# Antibody Fv design against an antitoxin SocA-like Panacea domain-containing protein

Target, antitoxin SocA-like Panacea domain-containing protein: MKQKERLKWFCNEILRRKLSLDDFDDKLIIQKAVYIAQKLGMDFNYNFGWHVRGVYSSALTVDIYEINDQDLEYSPSPKEREIAEKLLTIRNVFGHISRTFELISTVMYAREDRGMKDSEITEFVKIVKPWFSEKEIERAIQESYKLN

Starting Fv, numbered sequentially along each chain: VH: EVQLQESGPSLVKPSQTLSLTCSVTGDSVTSGAWSWIRKFPGNKLEYMGYIYYDGVTVYHPSLKSRISITRDTSKNQHYLQLSSVTTEDTATYYCANLNRSYWGEGTLVTVSA VL: DIVLTQSPATLSVTPGDSVSLSCRASQSDGIIIHWYQQKSHESPRLLIKYRSKRHSGIPSRFSGSGSGTDFTLSINSVETEDFGMYFCQQDLDFQYTFGGGTKLEIK

Computed backbone of the complex, before any changes:
Amino acid sequence: MKQKERLKWFCNEILRRKLSLDDFDDKLIIQKAVYIAQKLGMDFNYNFGWHVRGVYSSALTVDIYEINDQDLEYSPSPKEREIAEKLLTIRNVFGHISRTFELISTVMYAREDRGMKDSEITEFVKIVKPWFSEKEIERAIQESYKLN
Amino acid sequence: EVQLQESGPSLVKPSQTLSLTCSVTGDSVTSGAWSWIRKFPGNKLEYMGYIYYDGVTVYHPSLKSRISITRDTSKNQHYLQLSSVTTEDTATYYCANLNRSYWGEGTLVTVSA
Amino acid sequence: DIVLTQSPATLSVTPGDSVSLSCRASQSDGIIIHWYQQKSHESPRLLIKYRSKRHSGIPSRFSGSGSGTDFTLSINSVETEDFGMYFCQQDLDFQYTFGGGTKLEIK
């Protein structure tokens, strides 16, 4: 119960508007943002795997479809607000919210779920997401350290 | 009002490249994911792939070696190229944005000698 | 890789009959099913999104249900305008798949 209220608050906070299930961008952004928030200590208890567009949780998908039409209220803790603010601060570093969170979450996945060192992270991202430049990847590594 | 319109040749010879254009009016290809779908004789639908606003593409695995989806944001168009076609590629081709419920009218492409 | 299996392949009915069309997914986690209708010489038309939500302008005789791996499109009192192809469609991890389709035809 409280987890779904927090999820709805977080989605709306990160998007700065109501989540739209008809918006491909919104759904992509939320998958990456919830992954990042969990790594920063906001535990929604979703299990993320590595899929065709990077980190993904099917349980998260089910939950956002369930809560979308519900009128849910939530009062975030100071820590939860702090984590959301960190994501809001960085969300346009690469010009688009979805691009930023996709790259940051990929870097965090490589480091934290795969145990890679920074040089290994750069090579991994170049291979699996060749649309990101080496300069962008190196900056994303730096930005990911700033989130902690 | 949003309109999607496919254009291109209706007849393509085996081994050639099928090339189609989707022209979008009323919305911008600089947001969302823009798709190609085809309907075979026998009424089967196949999702072919999409291009996302940043140029990232996702393709059906069976087509990955032959398919290219691209866009021109200045013309508000996206494109399908399917190389090395055979008669099995004869289908009605649709451009679409599934999340926004946009579909083109479809264009029949016949592959024959 | 999600495979959507629709059954029956063809369903022959008389106007006024009530029918159910089946869509079965090869895995259960995170499956969100949409339903499309396609009449001859037309583009697909969204009927049901998010398992059970009728799209705007869709008659109330259409309804969607199901969970897990089993999903159903129901048509109460089929009308002559309802004959055509019906497809289920899913999106998982930003990938899209259509089912093989069910042809609804007049008996």

All structures and outcomes below are model predictions, and none was tested experimentally.

## Trial 1

Glutamate was put in place of VL Asp93, a CDR-L3 residue that contacted target His51 and Tyr56 and hydrogen-bonded to His51, Tyr56 and the Val52 backbone. For binding to the target, the edit was predicted to be inconsequential. Glutamate kept the charge, the His51 bond and both ring contacts, which apparently sufficed, although the other bonds disappeared and VL Gln95 left target Val52. The starting design remained the current lead.

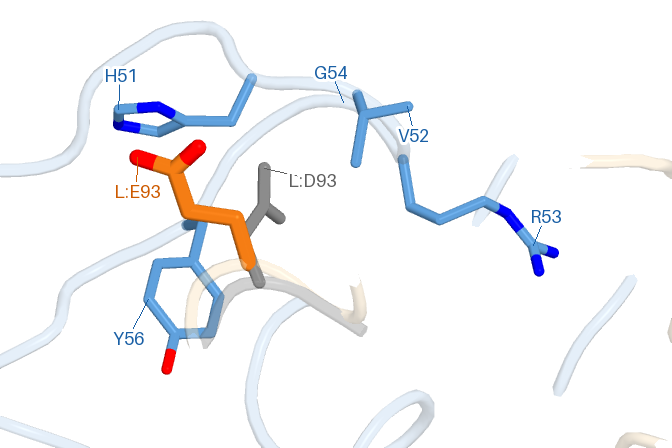
Glutamate (orange) in place of VL Asp93 (gray), with target His51, Val52, Arg53 and Tyr56 (blue). The close-ups each come from a single predicted structure, whose polar contacts are dashed; the text counts only contacts that most of the models share.

## Trial 2

Phenylalanine was tested in place of VH Tyr53 in CDR-H2, which lay against target His96 and hydrogen-bonded to Ser98. As a result of the edit, predicted affinity held. The ring still met His96, and VH Tyr52 gained contact with target Ser98, so the lost hydroxyl bond seemed dispensable. The edit was not kept.

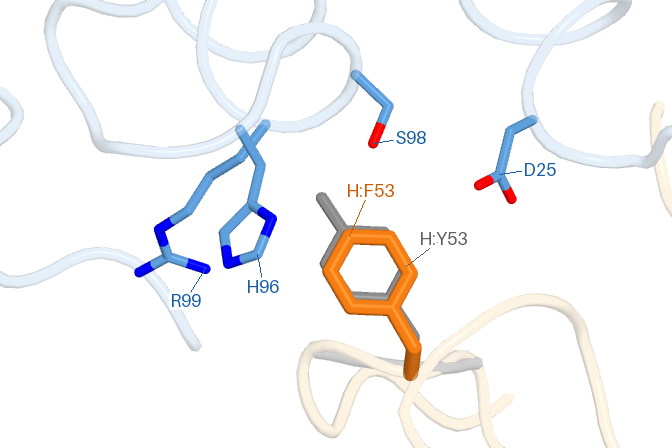
Phenylalanine in place of VH Tyr53, with target His96 and Ser98.

## Trial 3

Tryptophan was introduced in place of VL Asp91 in CDR-L3, which formed a salt bridge with target Lys27. Our model estimated that the edit diminished binding. The indole touched Lys27, Tyr56 and Thr61, but these contacts probably could not replace a complementary charge. Asp91 was retained.

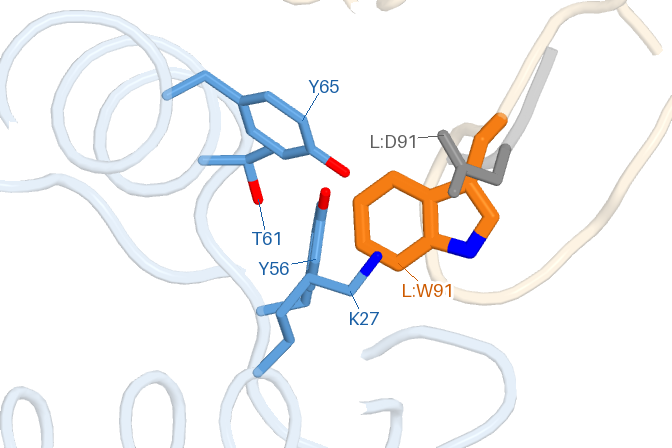
Tryptophan in place of VL Asp91, with target Lys27, Tyr56 and Thr61.

## Trial 4

Glutamate was put in place of VL Ile32 in CDR-L1, which rested against Thr61 and Tyr65 on a target helix. The variant showed reduced predicted binding to the target. Glutamate contacted only Tyr65, and the likely cost was shielding a carboxylate from water without a positive partner. The current lead stood.

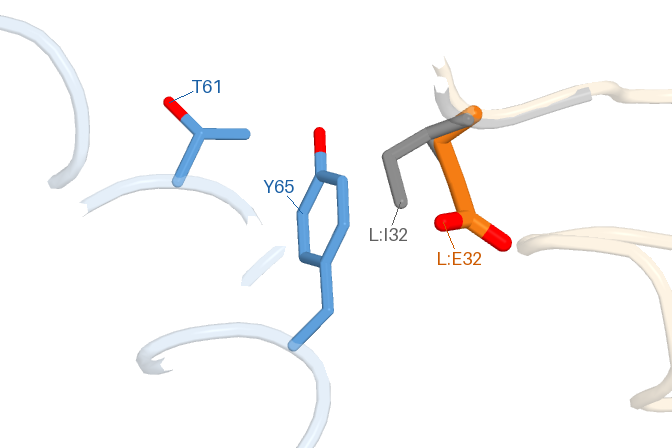
Glutamate in place of VL Ile32, with target Thr61 and Tyr65.

## Trial 5

Histidine was tried in place of VL Asp29, a CDR-L1 residue that only grazed target Ser58. Against the target, the edit made for an essentially unchanged binder in the model. Histidine was equally peripheral, suggesting that neither side chain contributed much. It was not adopted.

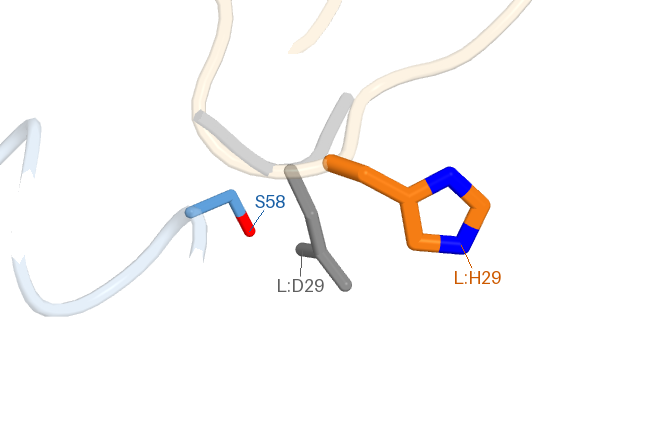
Histidine in place of VL Asp29, with target Ser58.

## Trial 6

Isoleucine was introduced in place of VH Gly55 in CDR-H2, which had no persistent target contact. For binding to the target, the edit was predicted to be beneficial. Isoleucine reached target Trp131, while VH Tyr53 lost its bond to target Ser98 and VH Val56 left target Arg53. The added hydrophobic contact may have outweighed those losses in this design, which became the current lead.

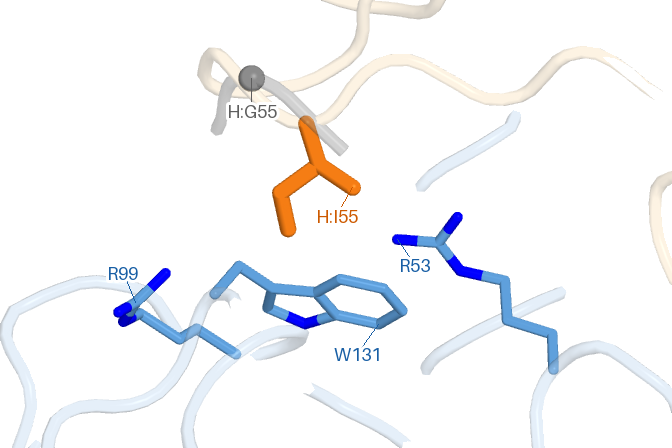
Isoleucine in place of VH Gly55, with target Arg53 and Trp131.

## Trial 7

Valine was tested in place of VL Ile32, which contacted target Thr61 and Tyr65. As a result of the edit, computed affinity stayed about level. Valine, like glutamate earlier, touched only Tyr65, which suggested that glutamate had suffered from its charge rather than the loss of Thr61. The current lead kept isoleucine.

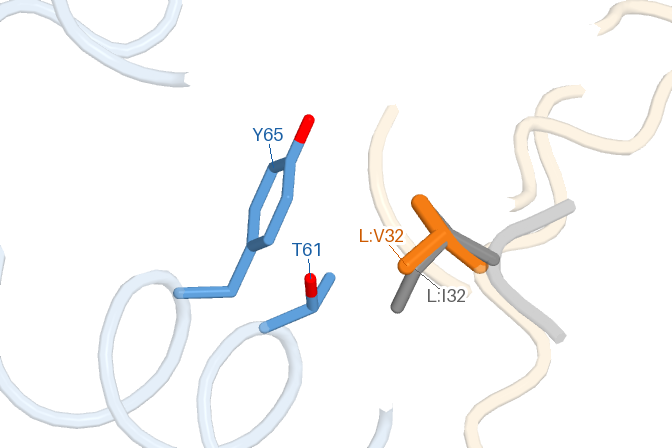
Valine in place of VL Ile32, with target Thr61 and Tyr65.

## Trial 8

Methionine was put in place of VH Tyr52 in CDR-H2, which contacted target Phe24, Asp25 and Leu28 and hydrogen-bonded to Asp25 and Ser98. Our model estimated that the edit weakened binding. Methionine preserved the Phe24 and Leu28 contacts, and VH Val58 reached target Arg53, but both hydrogen bonds vanished. Nonpolar contact alone seemed insufficient beside Asp25, and the edit was dropped.

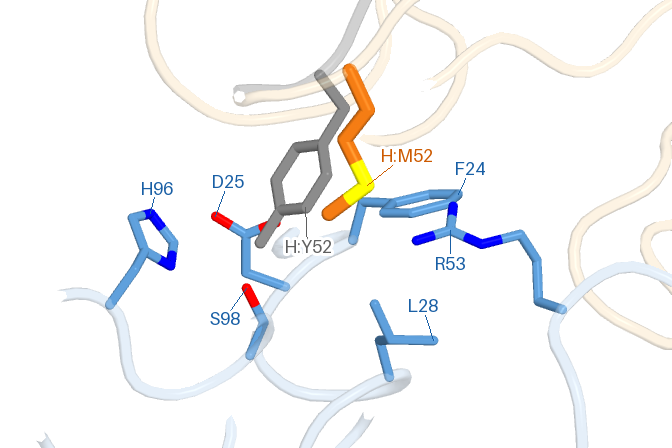
Methionine in place of VH Tyr52, with target Phe24, Asp25, Leu28 and Ser98.

## Trial 9

Tyrosine was tried in place of VL Asp93, which in the current lead contacted target His51 and Tyr56 and hydrogen-bonded to the Val52 and Arg53 backbone. The variant showed improved predicted binding to the target. Tyrosine gave up those bonds but still met His51 and Tyr56, and VL Leu92 gained contact with target Ser58. An aromatic face probably suited the two target rings better than a carboxylate. The variant became the current lead.

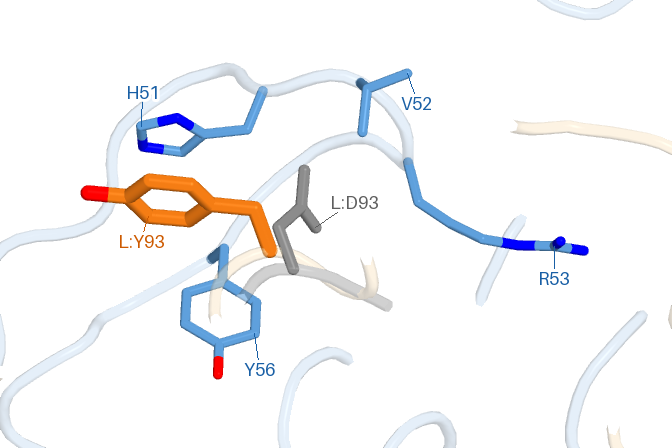
Tyrosine in place of VL Asp93, with target His51, Val52, Arg53 and Tyr56.

## Trial 10

Tyrosine was introduced in place of VL Leu92 in CDR-L3, which lay against target Tyr56 and Ser58. Against the target, the edit made for a worse predicted binder. The ring touched His51 and Ser58 but not Tyr56, and VL Asp29 lost a hydrogen bond to target Ser58. The larger side chain apparently did not fit where leucine sat, and leucine was retained.

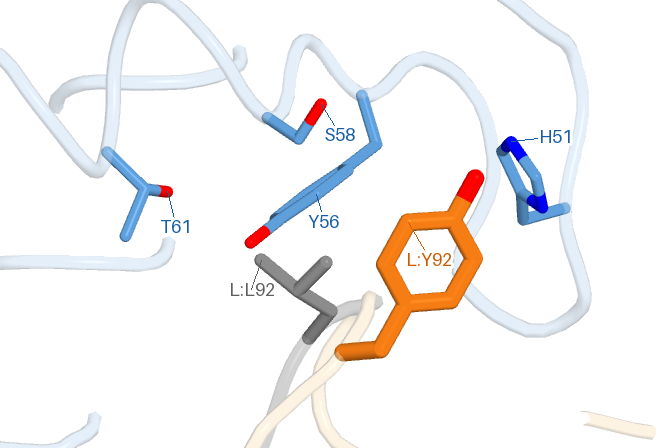
Tyrosine in place of VL Leu92, with target His51, Tyr56 and Ser58.

## Trial 11

Serine was tested in place of VL Ile32, which by then contacted only target Tyr65. For binding to the target, the edit was predicted to make little difference. Serine scarcely reached Tyr65, supporting the inference that hydrophobic bulk mattered less here than avoiding negative charge. The current lead was unchanged.

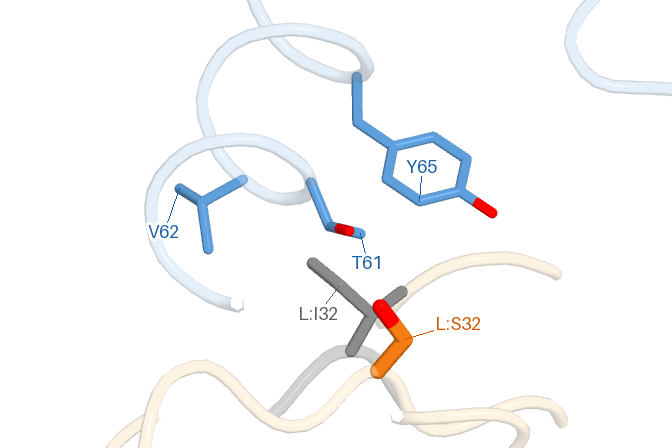
Serine in place of VL Ile32, with target Thr61 and Tyr65.

## Trial 12

Phenylalanine was put in place of VL Leu92, the neighbor of target Tyr56 and Ser58. As a result of the edit, predicted affinity decreased. Phenylalanine left Tyr56 and only brushed Ser58, although VH Val56 gained contact with target Trp131. Both aromatic replacements had lost Tyr56, pointing to ring shape rather than tyrosine's hydroxyl as the problem. The edit was discarded.

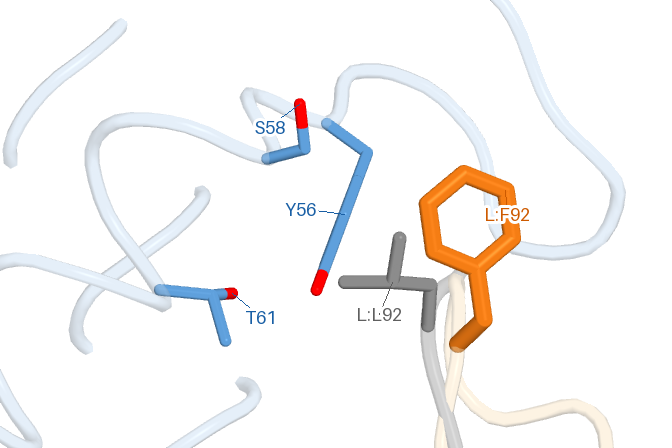
Phenylalanine in place of VL Leu92, with target Tyr56 and Ser58.

## Trial 13

Glycine was restored in place of VH Ile55, which contacted target Trp131. Our model estimated that the edit did not appreciably change binding. The Trp131 contact disappeared, VH Tyr53 and Val56 regained target Ser58's helical counterpart Ser98 and Arg53, respectively, and VH Asp54 lay near the like-charged target Glu102. These contacts did not explain why isoleucine had helped earlier, so its advantage appeared uncertain or context-dependent. Ile55 stayed in the current lead.

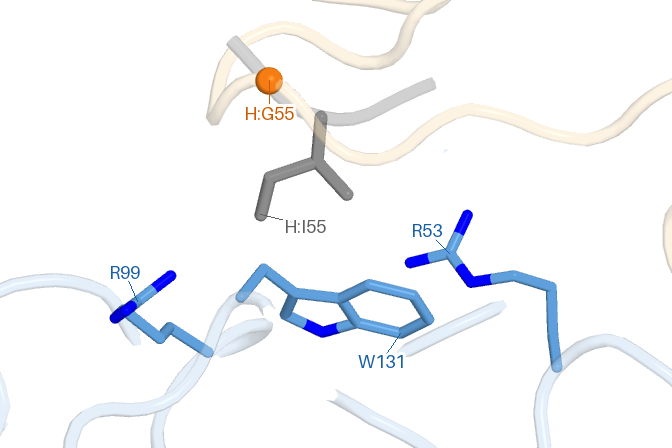
Glycine in place of VH Ile55, with target Arg53 and Trp131.

## Trial 14

Valine was tried in place of VL Tyr93, which sat against target His51 and Tyr56. The variant showed weaker computed binding to the target. Valine touched both residues and added a hydrogen bond from its backbone to Tyr56, but its small side chain probably covered the rings less well. Tyrosine was kept.

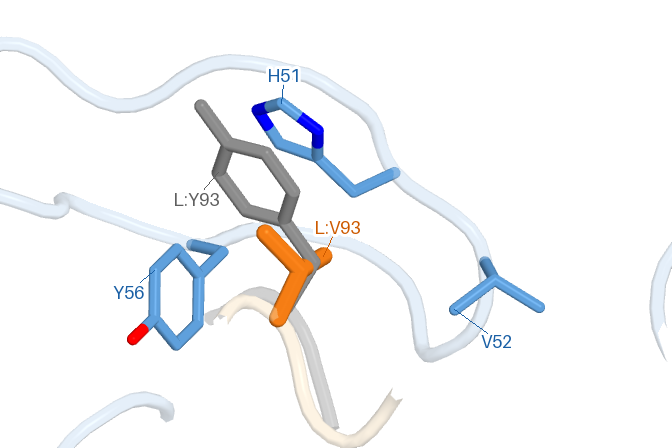
Valine in place of VL Tyr93, with target His51 and Tyr56.

## Trial 15

Histidine was introduced in place of VH Tyr52, which contacted target Phe24, Asp25 and Leu28 and hydrogen-bonded to Asp25 and Ser98. Against the target, the edit made for a better predicted binder. Histidine gave up Leu28 and Ser98, kept Phe24 and hydrogen-bonded to both Asp25 and Arg53. The VH Gly32 backbone also bonded to target Asp25, and VH Thr57 reached target Val52. The compact ring may have let the loops settle closer while supplying polar contacts that methionine lacked. This variant became the current lead.

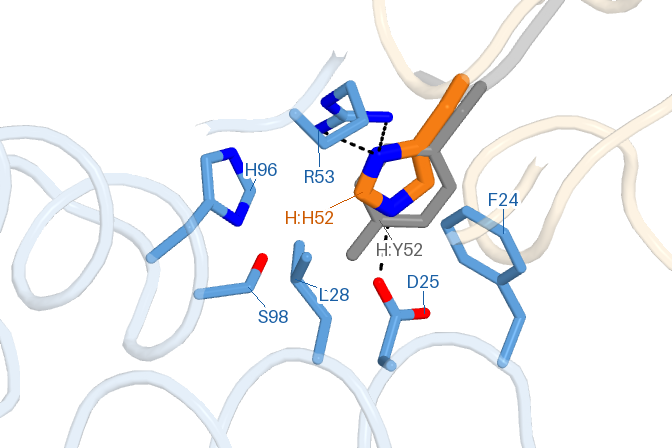
Histidine in place of VH Tyr52, with target Phe24, Asp25 and Arg53.

## Trial 16

Phenylalanine was tested in place of VL Tyr93, still beside target His51 and Tyr56. For binding to the target, the edit was predicted to be neutral. Both contacts persisted, and VL Asp91 gained a hydrogen bond to target Tyr65. The ring, rather than its hydroxyl, thus seemed to be what counted. The current lead retained tyrosine.

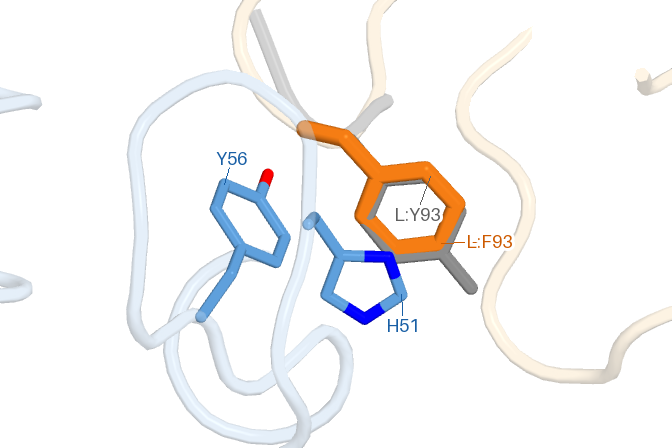
Phenylalanine in place of VL Tyr93, with target His51 and Tyr56.

## Final design and what the predictions favored

The best design came from trial 15 and carried VH His52, VH Ile55 and VL Tyr93. It was predicted to bind far better than the starting Fv, with a confidently modelled interface.

Final Fv: VH: EVQLQESGPSLVKPSQTLSLTCSVTGDSVTSGAWSWIRKFPGNKLEYMGYIHYDIVTVYHPSLKSRISITRDTSKNQHYLQLSSVTTEDTATYYCANLNRSYWGEGTLVTVSA VL: DIVLTQSPATLSVTPGDSVSLSCRASQSDGIIIHWYQQKSHESPRLLIKYRSKRHSGIPSRFSGSGSGTDFTLSINSVETEDFGMYFCQQDLYFQYTFGGGTKLEIK

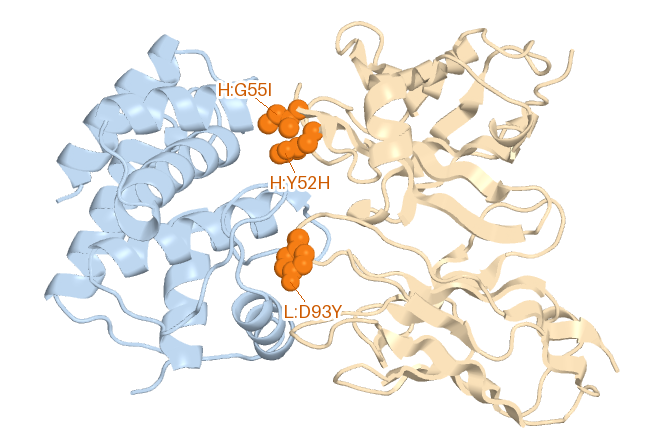
The final complex, with the target pale blue, the binder pale orange and side chains that differ from the start as orange spheres.

The modelled interface centered on target Phe24, Asp25, Lys27, His51, Arg53 and Tyr56. VL Phe94 contacted a broad patch spanning target Phe24, Lys27, Leu28, Gln31, Arg53 and Tyr56. VH Asp54, VL Lys49 and VL Lys53 formed salt bridges with target Arg99, Asp22 and Asp69, respectively. None of these four binder positions was varied, so their importance was inferred from contacts alone.

Among the tested positions, the predictions favored a compact, hydrogen-bonding ring at VH 52, an aromatic at VL 93, leucine at VL 92 and an acid at VL 91 facing target Lys27. Support for isoleucine at VH 55 was weaker. VL 29, VH 53 and VL 32 tolerated the uncharged replacements tried. The predictions argued against methionine at VH 52, valine at VL 93, aromatics at VL 92, negative charge at VL 32 and trading the VL 91 salt bridge for bulk.